User: The target is a universal stress protein family protein from Micromonosporaceae, possibly just one domain of it, and the binder is a 65-residue minibinder.

Target sequence: MRTPSSASPIGADALAGTVRALLRARRPSGGDLLISEHGLLVPGLGPGNPGDPVVAAIDDDENPRPILRYAAGEALRLRVPLRAVHVWIRRAPRDGARFRRHDRMSDADQLLSQVLYDHLSAAEADAAEREILCGDTPVPALVELSRSAGLIVLAARAPGGRGDAVGSTAGGLVGRTYCPLAVLTPAEPAG

Starting binder: IRYSEEALVPLMEELIEDIKNGNKKALKDLKKAIKMAEEKAKESEKNAQIFREYLRKYEKILKES

The two are predicted to dock like this:
């Protein structure tokens, strides 16, 4: 059931507390985060360079639509490119012996392209940049990318909420990126 | 499309495997990936030179203080 007047992100206050604690621990003298209806805006070591893209950081096991729609809106508002980014992990998860949509690095580009066309207009998808990163985990690759991004947009939680209030990627990036982060908490529908 | 420096090695390894398995079209893609890797090596060398210049500057300043 929808609540027509007040779709708050579920757990936004608790999430904000956790993220603020991480930010303070890692950057005691830095700025504070801001809370919005879409999630949290977390400062980076700097404000991001003018003209650098808005990055949508896409994991293959989560719903990319909120990330892409928010990032596309910000890229338009700031008059900068949208860049969809995926971190290809060198080894497939051992527990994931079943389907893996991009076991091959060369297939990851097709996956990113499909994700763009599934969730954005054709014009937006045509204009978007795509980039494949690689690492053992996503955080170091995204920290390095943040040197040439204006904003990185990602989900606040791992899909399925594995007992983490903050997903390991978002938690690893807070206070460590050179550009700001938008850490999204999509509102849960009431039904 | 872009590939990070860390992504280029596994990409090229996959393309070599494709060539071994008879996919002749992967040869063109491998040539592109090698050129991307060469460009990133040039960028790294250029960056190192820039920071060597900073090092010379600040070593001089510190010795003169």
């Amino acid at each position: 059931m929808r609540t027509p007047s007040s779709a708050s992100p579920i757990g936004a206050d608790a999430l904000a507390g956790t993220v603020r604690a991480l930010l303070r621990a890692r950057r005691p003298s830095g700025g504070d985060l801001l809370i919005s209806e879409h999630g949290l805006l977390v400062p980076g070591l700097g404000p991001g360079n003018p003209g650098d893209p808005v990055v949508a950081a896409i994991d293959d096991d989560e719903n990319p639509r909120p990330i892409l729609r928010y990032a596309a809106g910000e890229a338009l508002r700031l008059r900068v490119p949208l860049r969809a980014v995926h971190v290809w992990i060198r080894r497939a998860p051992r527990d994931g012996a079943r389907f893996r949509r991009h076991d091959r690095m060369s297939d990851a580009d097709q996956l990113l392209s499909q994700v763009l066309y599934d969730h954005l207009s054709a014009a937006e998808a045509d204009a978007a940049e795509r980039e494949i990163l690689c690492g053992d985990t996503p955080v170091p690759a995204l920290v390095e990318l943040s040197r040439s991004a204006g904003l990185i947009v990602l989900a606040a939680r791992a899909p399925g909420g594995r007992g983490d209030a903050v997903g390991s990627t978002a938690g690893g990036l807070v206070g460590r990126t050179y550009c700001p982060l938008a850490v999204l908490t999509p509102a849960e529908p009431a039904g | 499309i872009r590939y990070s420096e860390e992504a280029l090695v596994p990409l090229m390894e996959e393309l070599i495997e494709d060539i071994k398995n008879g996919n002749k079209k992967a040869l063109k893609d491998l040539k592109k990936a090698i050129k991307m890797a060469e460009e990133k090596a040039k960028e790294s060398e250029k960056n190192a030179q820039i920071f060597r210049e900073y090092l010379r500057k600040y070593e001089k300043i510190l010795k003169e203080s």

Where do they meet?

Expert: The binder's N-terminal loop pairs backbone to backbone with the target strand running from Glu129 to Cys134. Its first helix lies against target Trp88, Arg104, Met105 and Ser106. All structures and binding effects here are computed estimates, with no experimental test behind them.

User: What does A7K+P10L do? Binder Ala7 rests on target Met105 and Ile132, and Pro10 on Trp88 and Met105.

Expert: This variant underperforms the starting design in silico, and no reliable binding pose emerges. A long, charged lysine may suit that nonpolar patch poorly, but its effect cannot be separated from the leucine's.

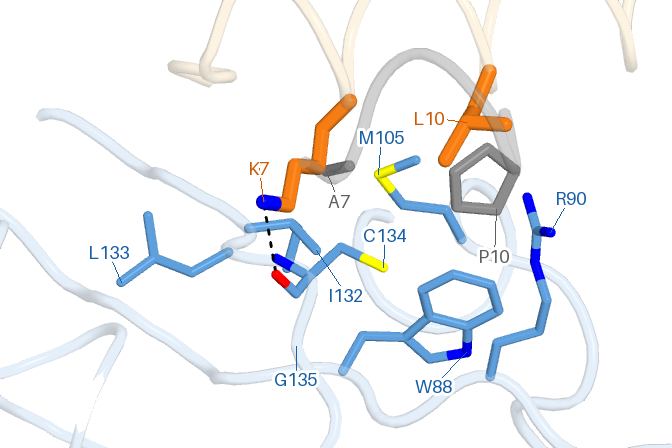
A7K+P10L near target Trp88, Met105 and Ile132, with old side chains gray, new ones orange and target residues blue. These views use one predicted model apiece and draw its polar contacts as dashes; a bond that most other predictions lack is treated as absent in the text.

User: How about Y3H? The binder's tyrosine lies against target Met105 and Ile132.

Expert: It underperforms in silico, leaving the binder's placement uncertain. Histidine is smaller and more polar, so it probably covers those hydrophobic side chains less well.

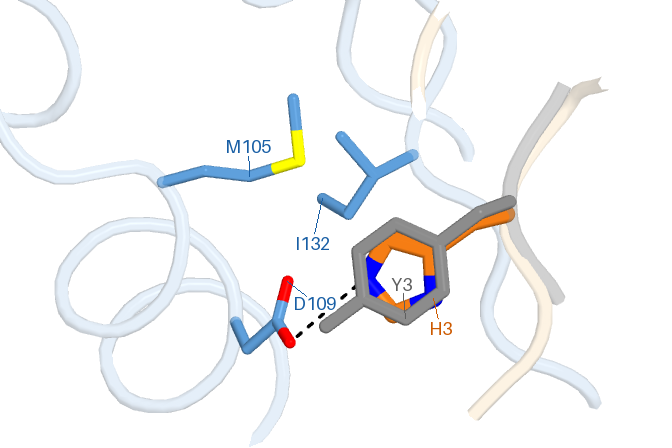
Y3H beside target Met105, Asp109 and Ile132.

User: And E6W, where the binder's glutamate touches target Cys134?

Expert: Tryptophan underperforms in silico. With no dependable pose, its contacts are unknown. A flexible, charged residue may suit the start of this helix better than a bulky hydrophobic one.

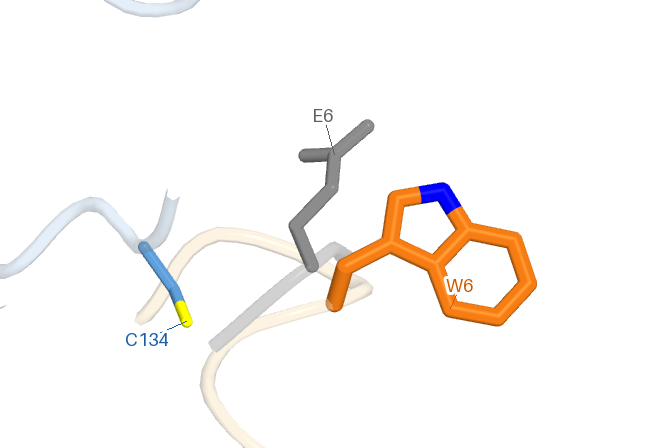
E6W next to target Cys134.

User: Binder Arg2 contacts target Glu131 and Arg83, whose positive charge it shares, and makes backbone hydrogen bonds with Arg130 and Ile132. What happens with R2N?

Expert: The two designs perform about equally in silico, so the starting design remains the current lead. Asparagine keeps the backbone bonds, hydrogen bonds to Glu131 and removes the like-charge pairing with Arg83. This suggests that the backbone matters more here than the side chain.

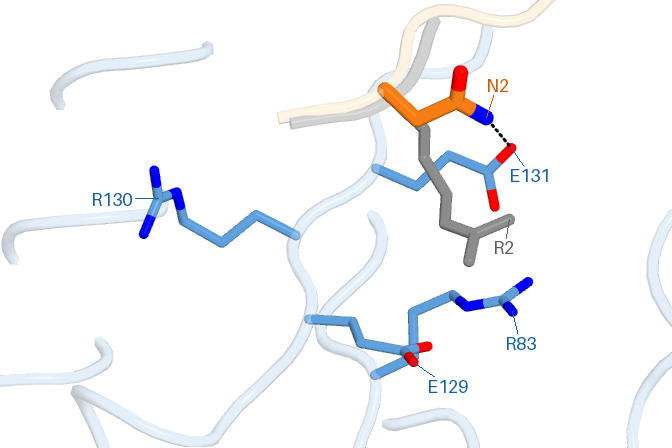
R2N with target Arg83, Arg130 and Glu131.

User: What about A7L, at the binder alanine facing target Met105 and Ile132?

Expert: In silico it underperforms, and the model cannot place the binder with confidence. Leucine is nonpolar like the patch it faces, so size is the likely problem. Crowding would fit the lysine variant too.

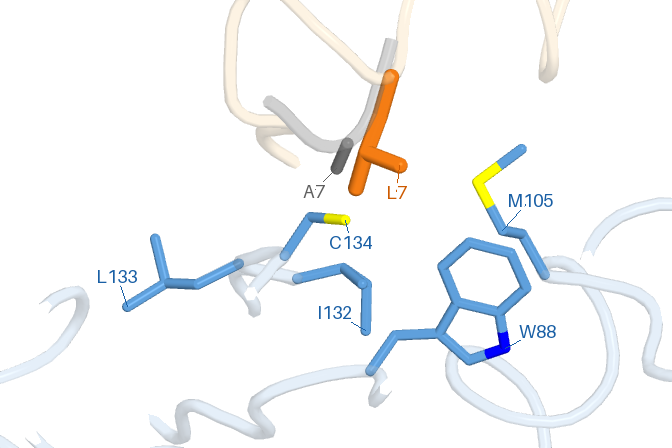
A7L among target Met105, Ile132 and Leu133.

User: Binder Ser4 touches target Leu133 and shares a backbone hydrogen bond with Ile132. How does S4V fare?

Expert: The variant underperforms in silico and has no well-defined pose. Serine just ahead of a helix often caps it through its hydroxyl, which valine lacks, so the junction of loop and helix may lose support.

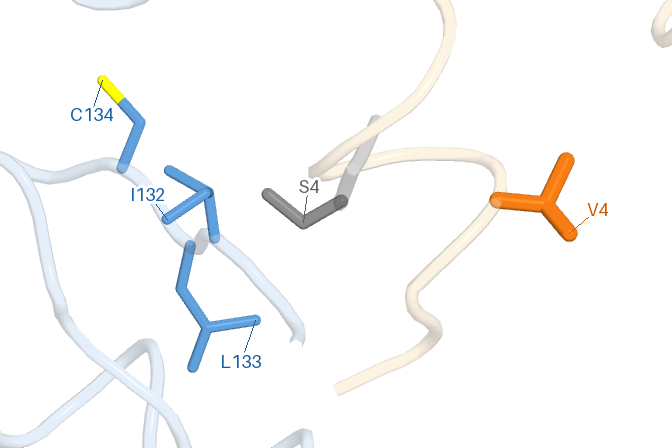
S4V overlaid on the earlier design's pose, by target Ile132, Leu133 and Cys134.

User: Consider I1F+L11F. Binder Ile1 sits against target Asp109 and Arg130, and Leu11 against Met105.

Expert: Together they underperform in silico, with the docking left unresolved. Either rigid ring could fit poorly where an aliphatic side chain sat, and this variant cannot say which is responsible.

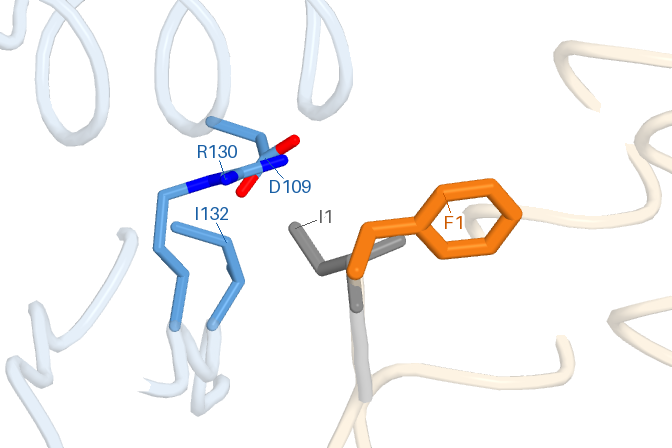
The I1F substitution near target Asp109, Arg130 and Ile132.

User: What does S4A do to the binder serine alongside target Ile132 and Leu133?

Expert: Alanine underperforms in silico, also without a trustworthy pose. It is small, so bulk cannot explain both results at this position. The missing hydroxyl is the more plausible common cause.

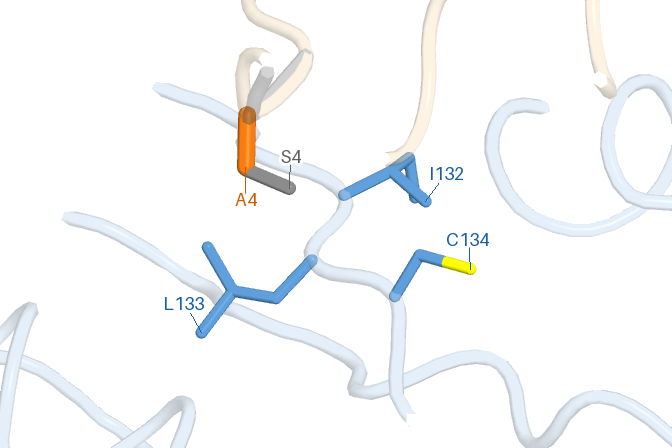
S4A alongside target Ile132, Leu133 and Cys134.

User: And E6I+L11F, changing the binder residues that touch target Cys134 and Met105, respectively?

Expert: This pair underperforms the current lead in silico, and its binding mode is unclear. Both variants containing L11F fall behind, but each carries another substitution, so phenylalanine is only a suspect.

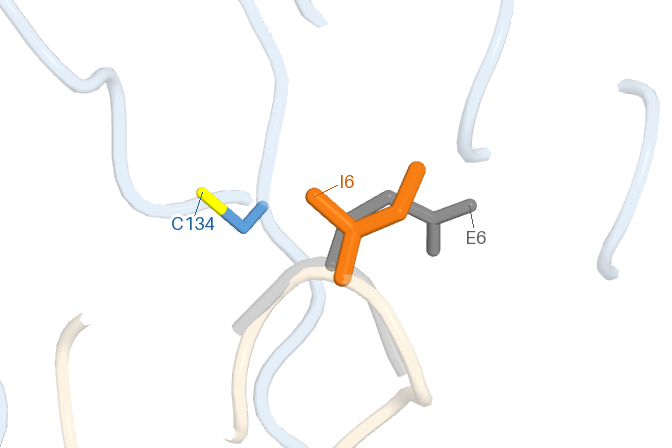
The E6I substitution beside target Cys134.

User: How does L11M do, given that the binder's leucine leans on target Met105?

Expert: It underperforms in silico, yielding no convincing complex. Methionine is hydrophobic and similar in size, so leucine's branched shape may be what matters against Met105.

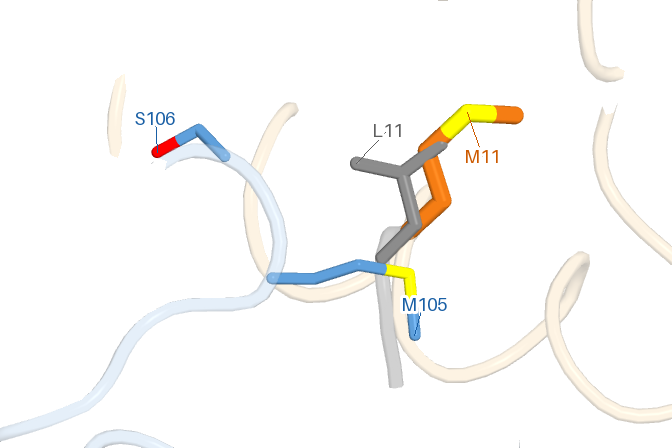
L11M facing target Met105 and Ser106.

User: What about E6I alone, replacing the binder glutamate next to target Cys134?

Expert: Even by itself, it underperforms in silico, and the pose is in doubt. Isoleucine and tryptophan both remove a negative charge near the helix's N-terminus, where such a charge is often stabilizing. That loss may explain both results.

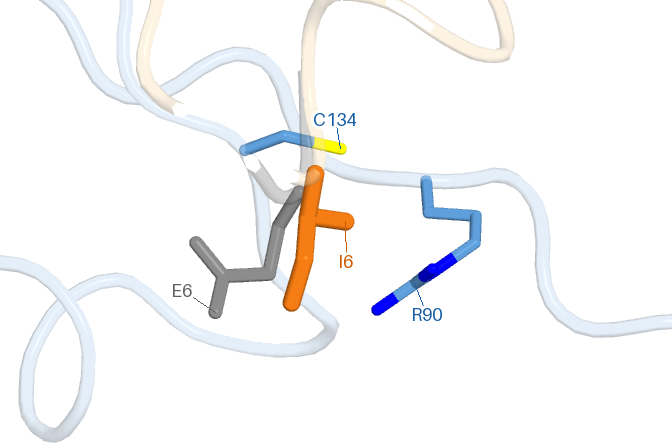
E6I near target Arg90 and Cys134.

User: And L11N, at the binder leucine that meets target Met105?

Expert: Asparagine underperforms in silico, with no firm placement on the target. A short polar amide is probably a poor partner for methionine. Taken with L11M, this suggests a need for both hydrophobicity and the shape of leucine.

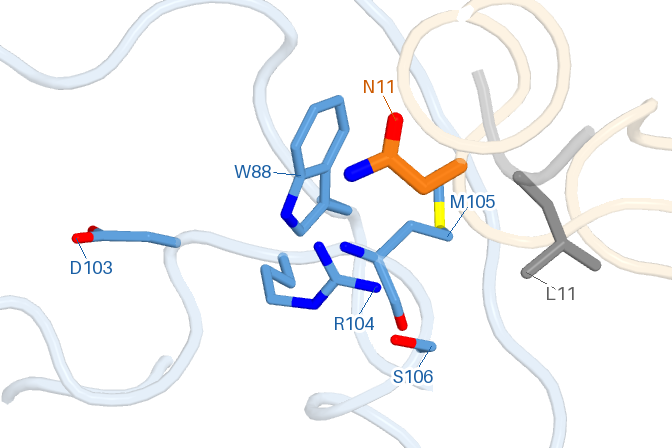
L11N superimposed on the earlier design's pose, near target Arg104, Met105 and Ser106.

User: Binder Asn47, in the third helix, has no consistent contact with the target. What does N47G do?

Expert: It outperforms the starting design in silico and becomes the current lead. Glycine makes no lasting target contact either, so the interface does not explain the gain. Its backbone flexibility might help the binder's own fold settle locally.

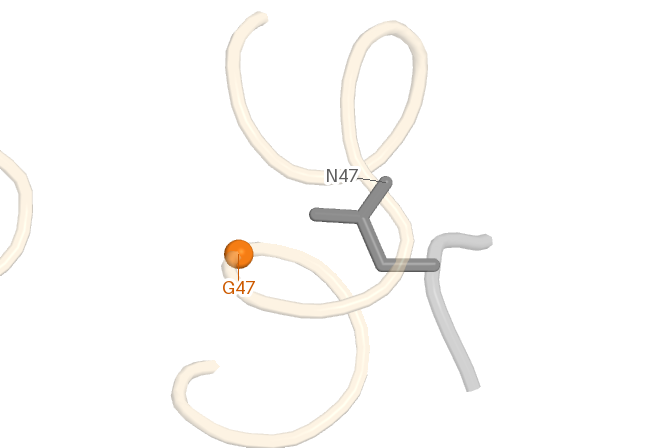
N47G with the old binder overlaid on the new pose and no target residue close enough to draw.

User: What about F51Y? That phenylalanine, also in the binder's third helix, has no persistent target contact.

Expert: Tyrosine outperforms in silico, so F51Y joins N47G in the current lead. It too stays off the interface. The added hydroxyl may suit its surroundings within the binder, though the contacts offer no explanation.

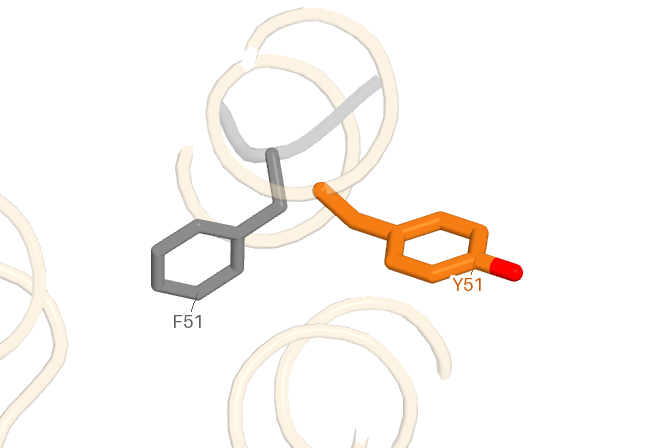
F51Y, with no target residue near enough to show.

User: How does P10V+E59D fare? Binder Pro10 touches target Trp88 and Met105, while Glu59 makes no regular target contact.

Expert: The pair outperforms the current lead in silico, and both substitutions are carried forward. Val10 keeps the Met105 contact but not the Trp88 one, and Asp59 stays off the interface. Binder Ser4 also gains a hydrogen bond to the backbone of target Cys134. Replacing proline restores a backbone NH and may let the helix seat better, but neither substitution can be credited alone.

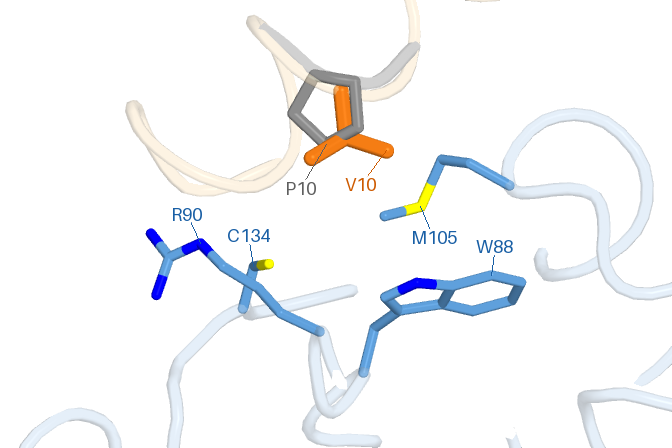
The P10V substitution with target Trp88, Arg90, Met105 and Cys134.

User: And E45P, at a third-helix glutamate of the binder with no sustained target contact?

Expert: It performs on a par with the current lead in silico and is not kept. Proline makes no regular target contact either. It often disrupts helices, so its apparent tolerance may reflect a spot where local geometry has little bearing on the interface.

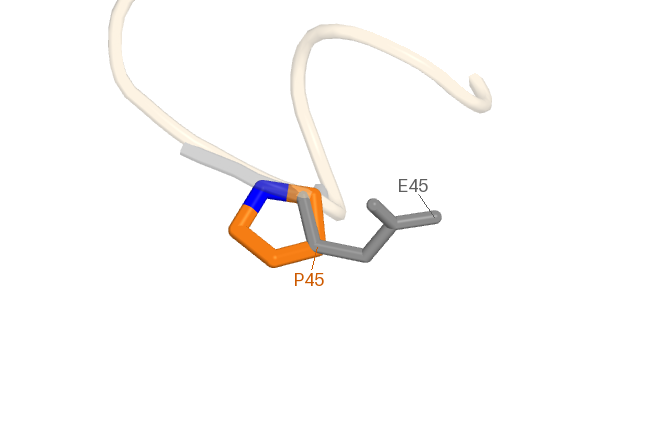
E45P, with no target residue within drawing distance.

User: What happens with V10M+D18H? Binder Val10 rests on target Met105, and Asp18 forms a salt bridge with Arg104.

Expert: This variant underperforms by a wide margin in silico, and the pose shifts. Met10 contacts target Trp88, Arg90 and Cys134 instead of Met105, while His18 only grazes Arg104. The binder also loses Ser4's hydrogen bond to Cys134, Leu11's contact with Ser106 and Glu14's packing against Met105. The longer side chain could displace the helix, the missing salt bridge could release it, or both.

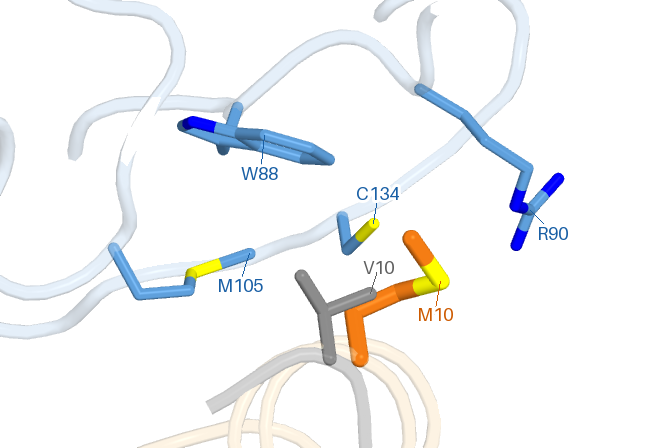
The V10M substitution amid target Trp88, Arg90, Met105 and Cys134.

User: What about I1R+D18Y? Binder Ile1 contacts target Asp109 and Arg130, and Asp18 pairs with Arg104.

Expert: In silico, it greatly underperforms the current lead. Arg1 hardly reaches target Arg130, perhaps through charge repulsion, and Tyr18 lies against Arg104 without a salt bridge. Binder Tyr3 gains a hydrogen bond to Asp109 and Val10 touches Trp88, but Ser4 loses its bond to Cys134 and Leu11 leaves Met105 and Ser106. Both variants that replace Asp18 fall far behind, which points to the salt bridge, although neither isolates it.

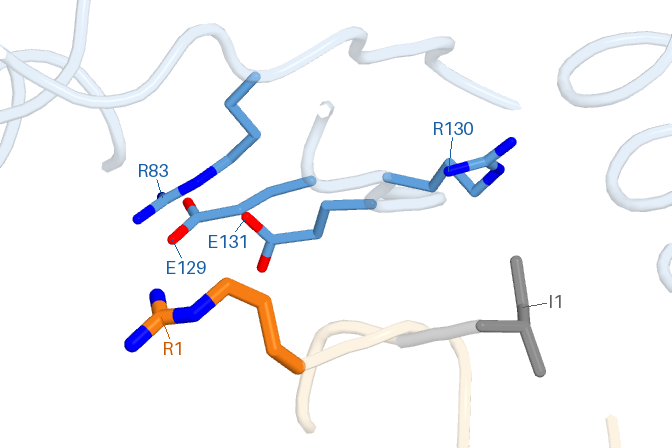
The I1R substitution near target Arg83, Arg130 and Glu131, with the old binder overlaid on the new pose.

User: Which design is best overall?

Expert: The one carrying P10V+N47G+F51Y+E59D, which far outperforms the start in silico and has a confidently predicted interface.

Final binder: IRYSEEALVVLMEELIEDIKNGNKKALKDLKKAIKMAEEKAKESEKGAQIYREYLRKYDKILKES

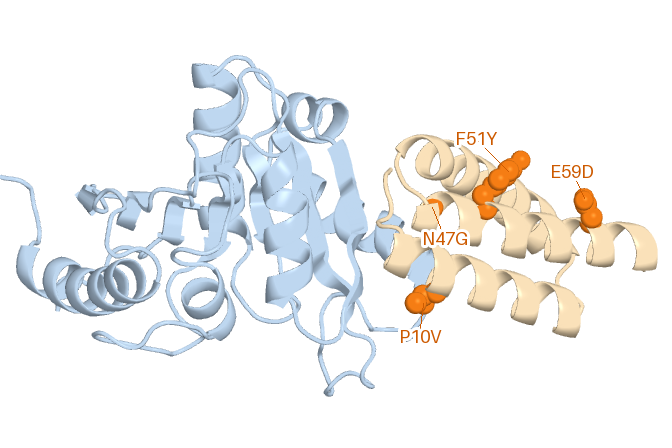
The whole final complex, with the target pale blue, the binder pale orange and side chains that differ from the start as orange spheres.

User: So what does this target want from a binder?

Expert: The predictions favor an N-terminal segment that pairs with the target backbone at Arg130 and Ile132. Binder position 2 accepts arginine or asparagine, while position 4 prefers serine, which in the final design also hydrogen bonds to Cys134.

They also favor closely fitted packing around target Met105 and Ile132: an aromatic Tyr3, a small Ala7, a branched Leu11 and, on evidence from paired substitutions, a compact Val10. Acidic binder residues complete the interface, with Glu6 beside Cys134, Glu14 hydrogen bonding to Met105 and Ser106, and Asp18 pairing with Arg104. Glu14 is never varied, so its importance is inferred from contacts alone. Away from the interface, Gly47 and Tyr51 help for reasons the contacts do not reveal.

The predictions argue against enlarging Ala7, removing Ser4's hydroxyl, putting hydrophobic residues at position 6, or replacing Tyr3 with histidine or Leu11 with methionine or asparagine. More tentatively, since those substitutions come only in pairs, they discourage replacing Ile1 or giving up the negative charge at position 18.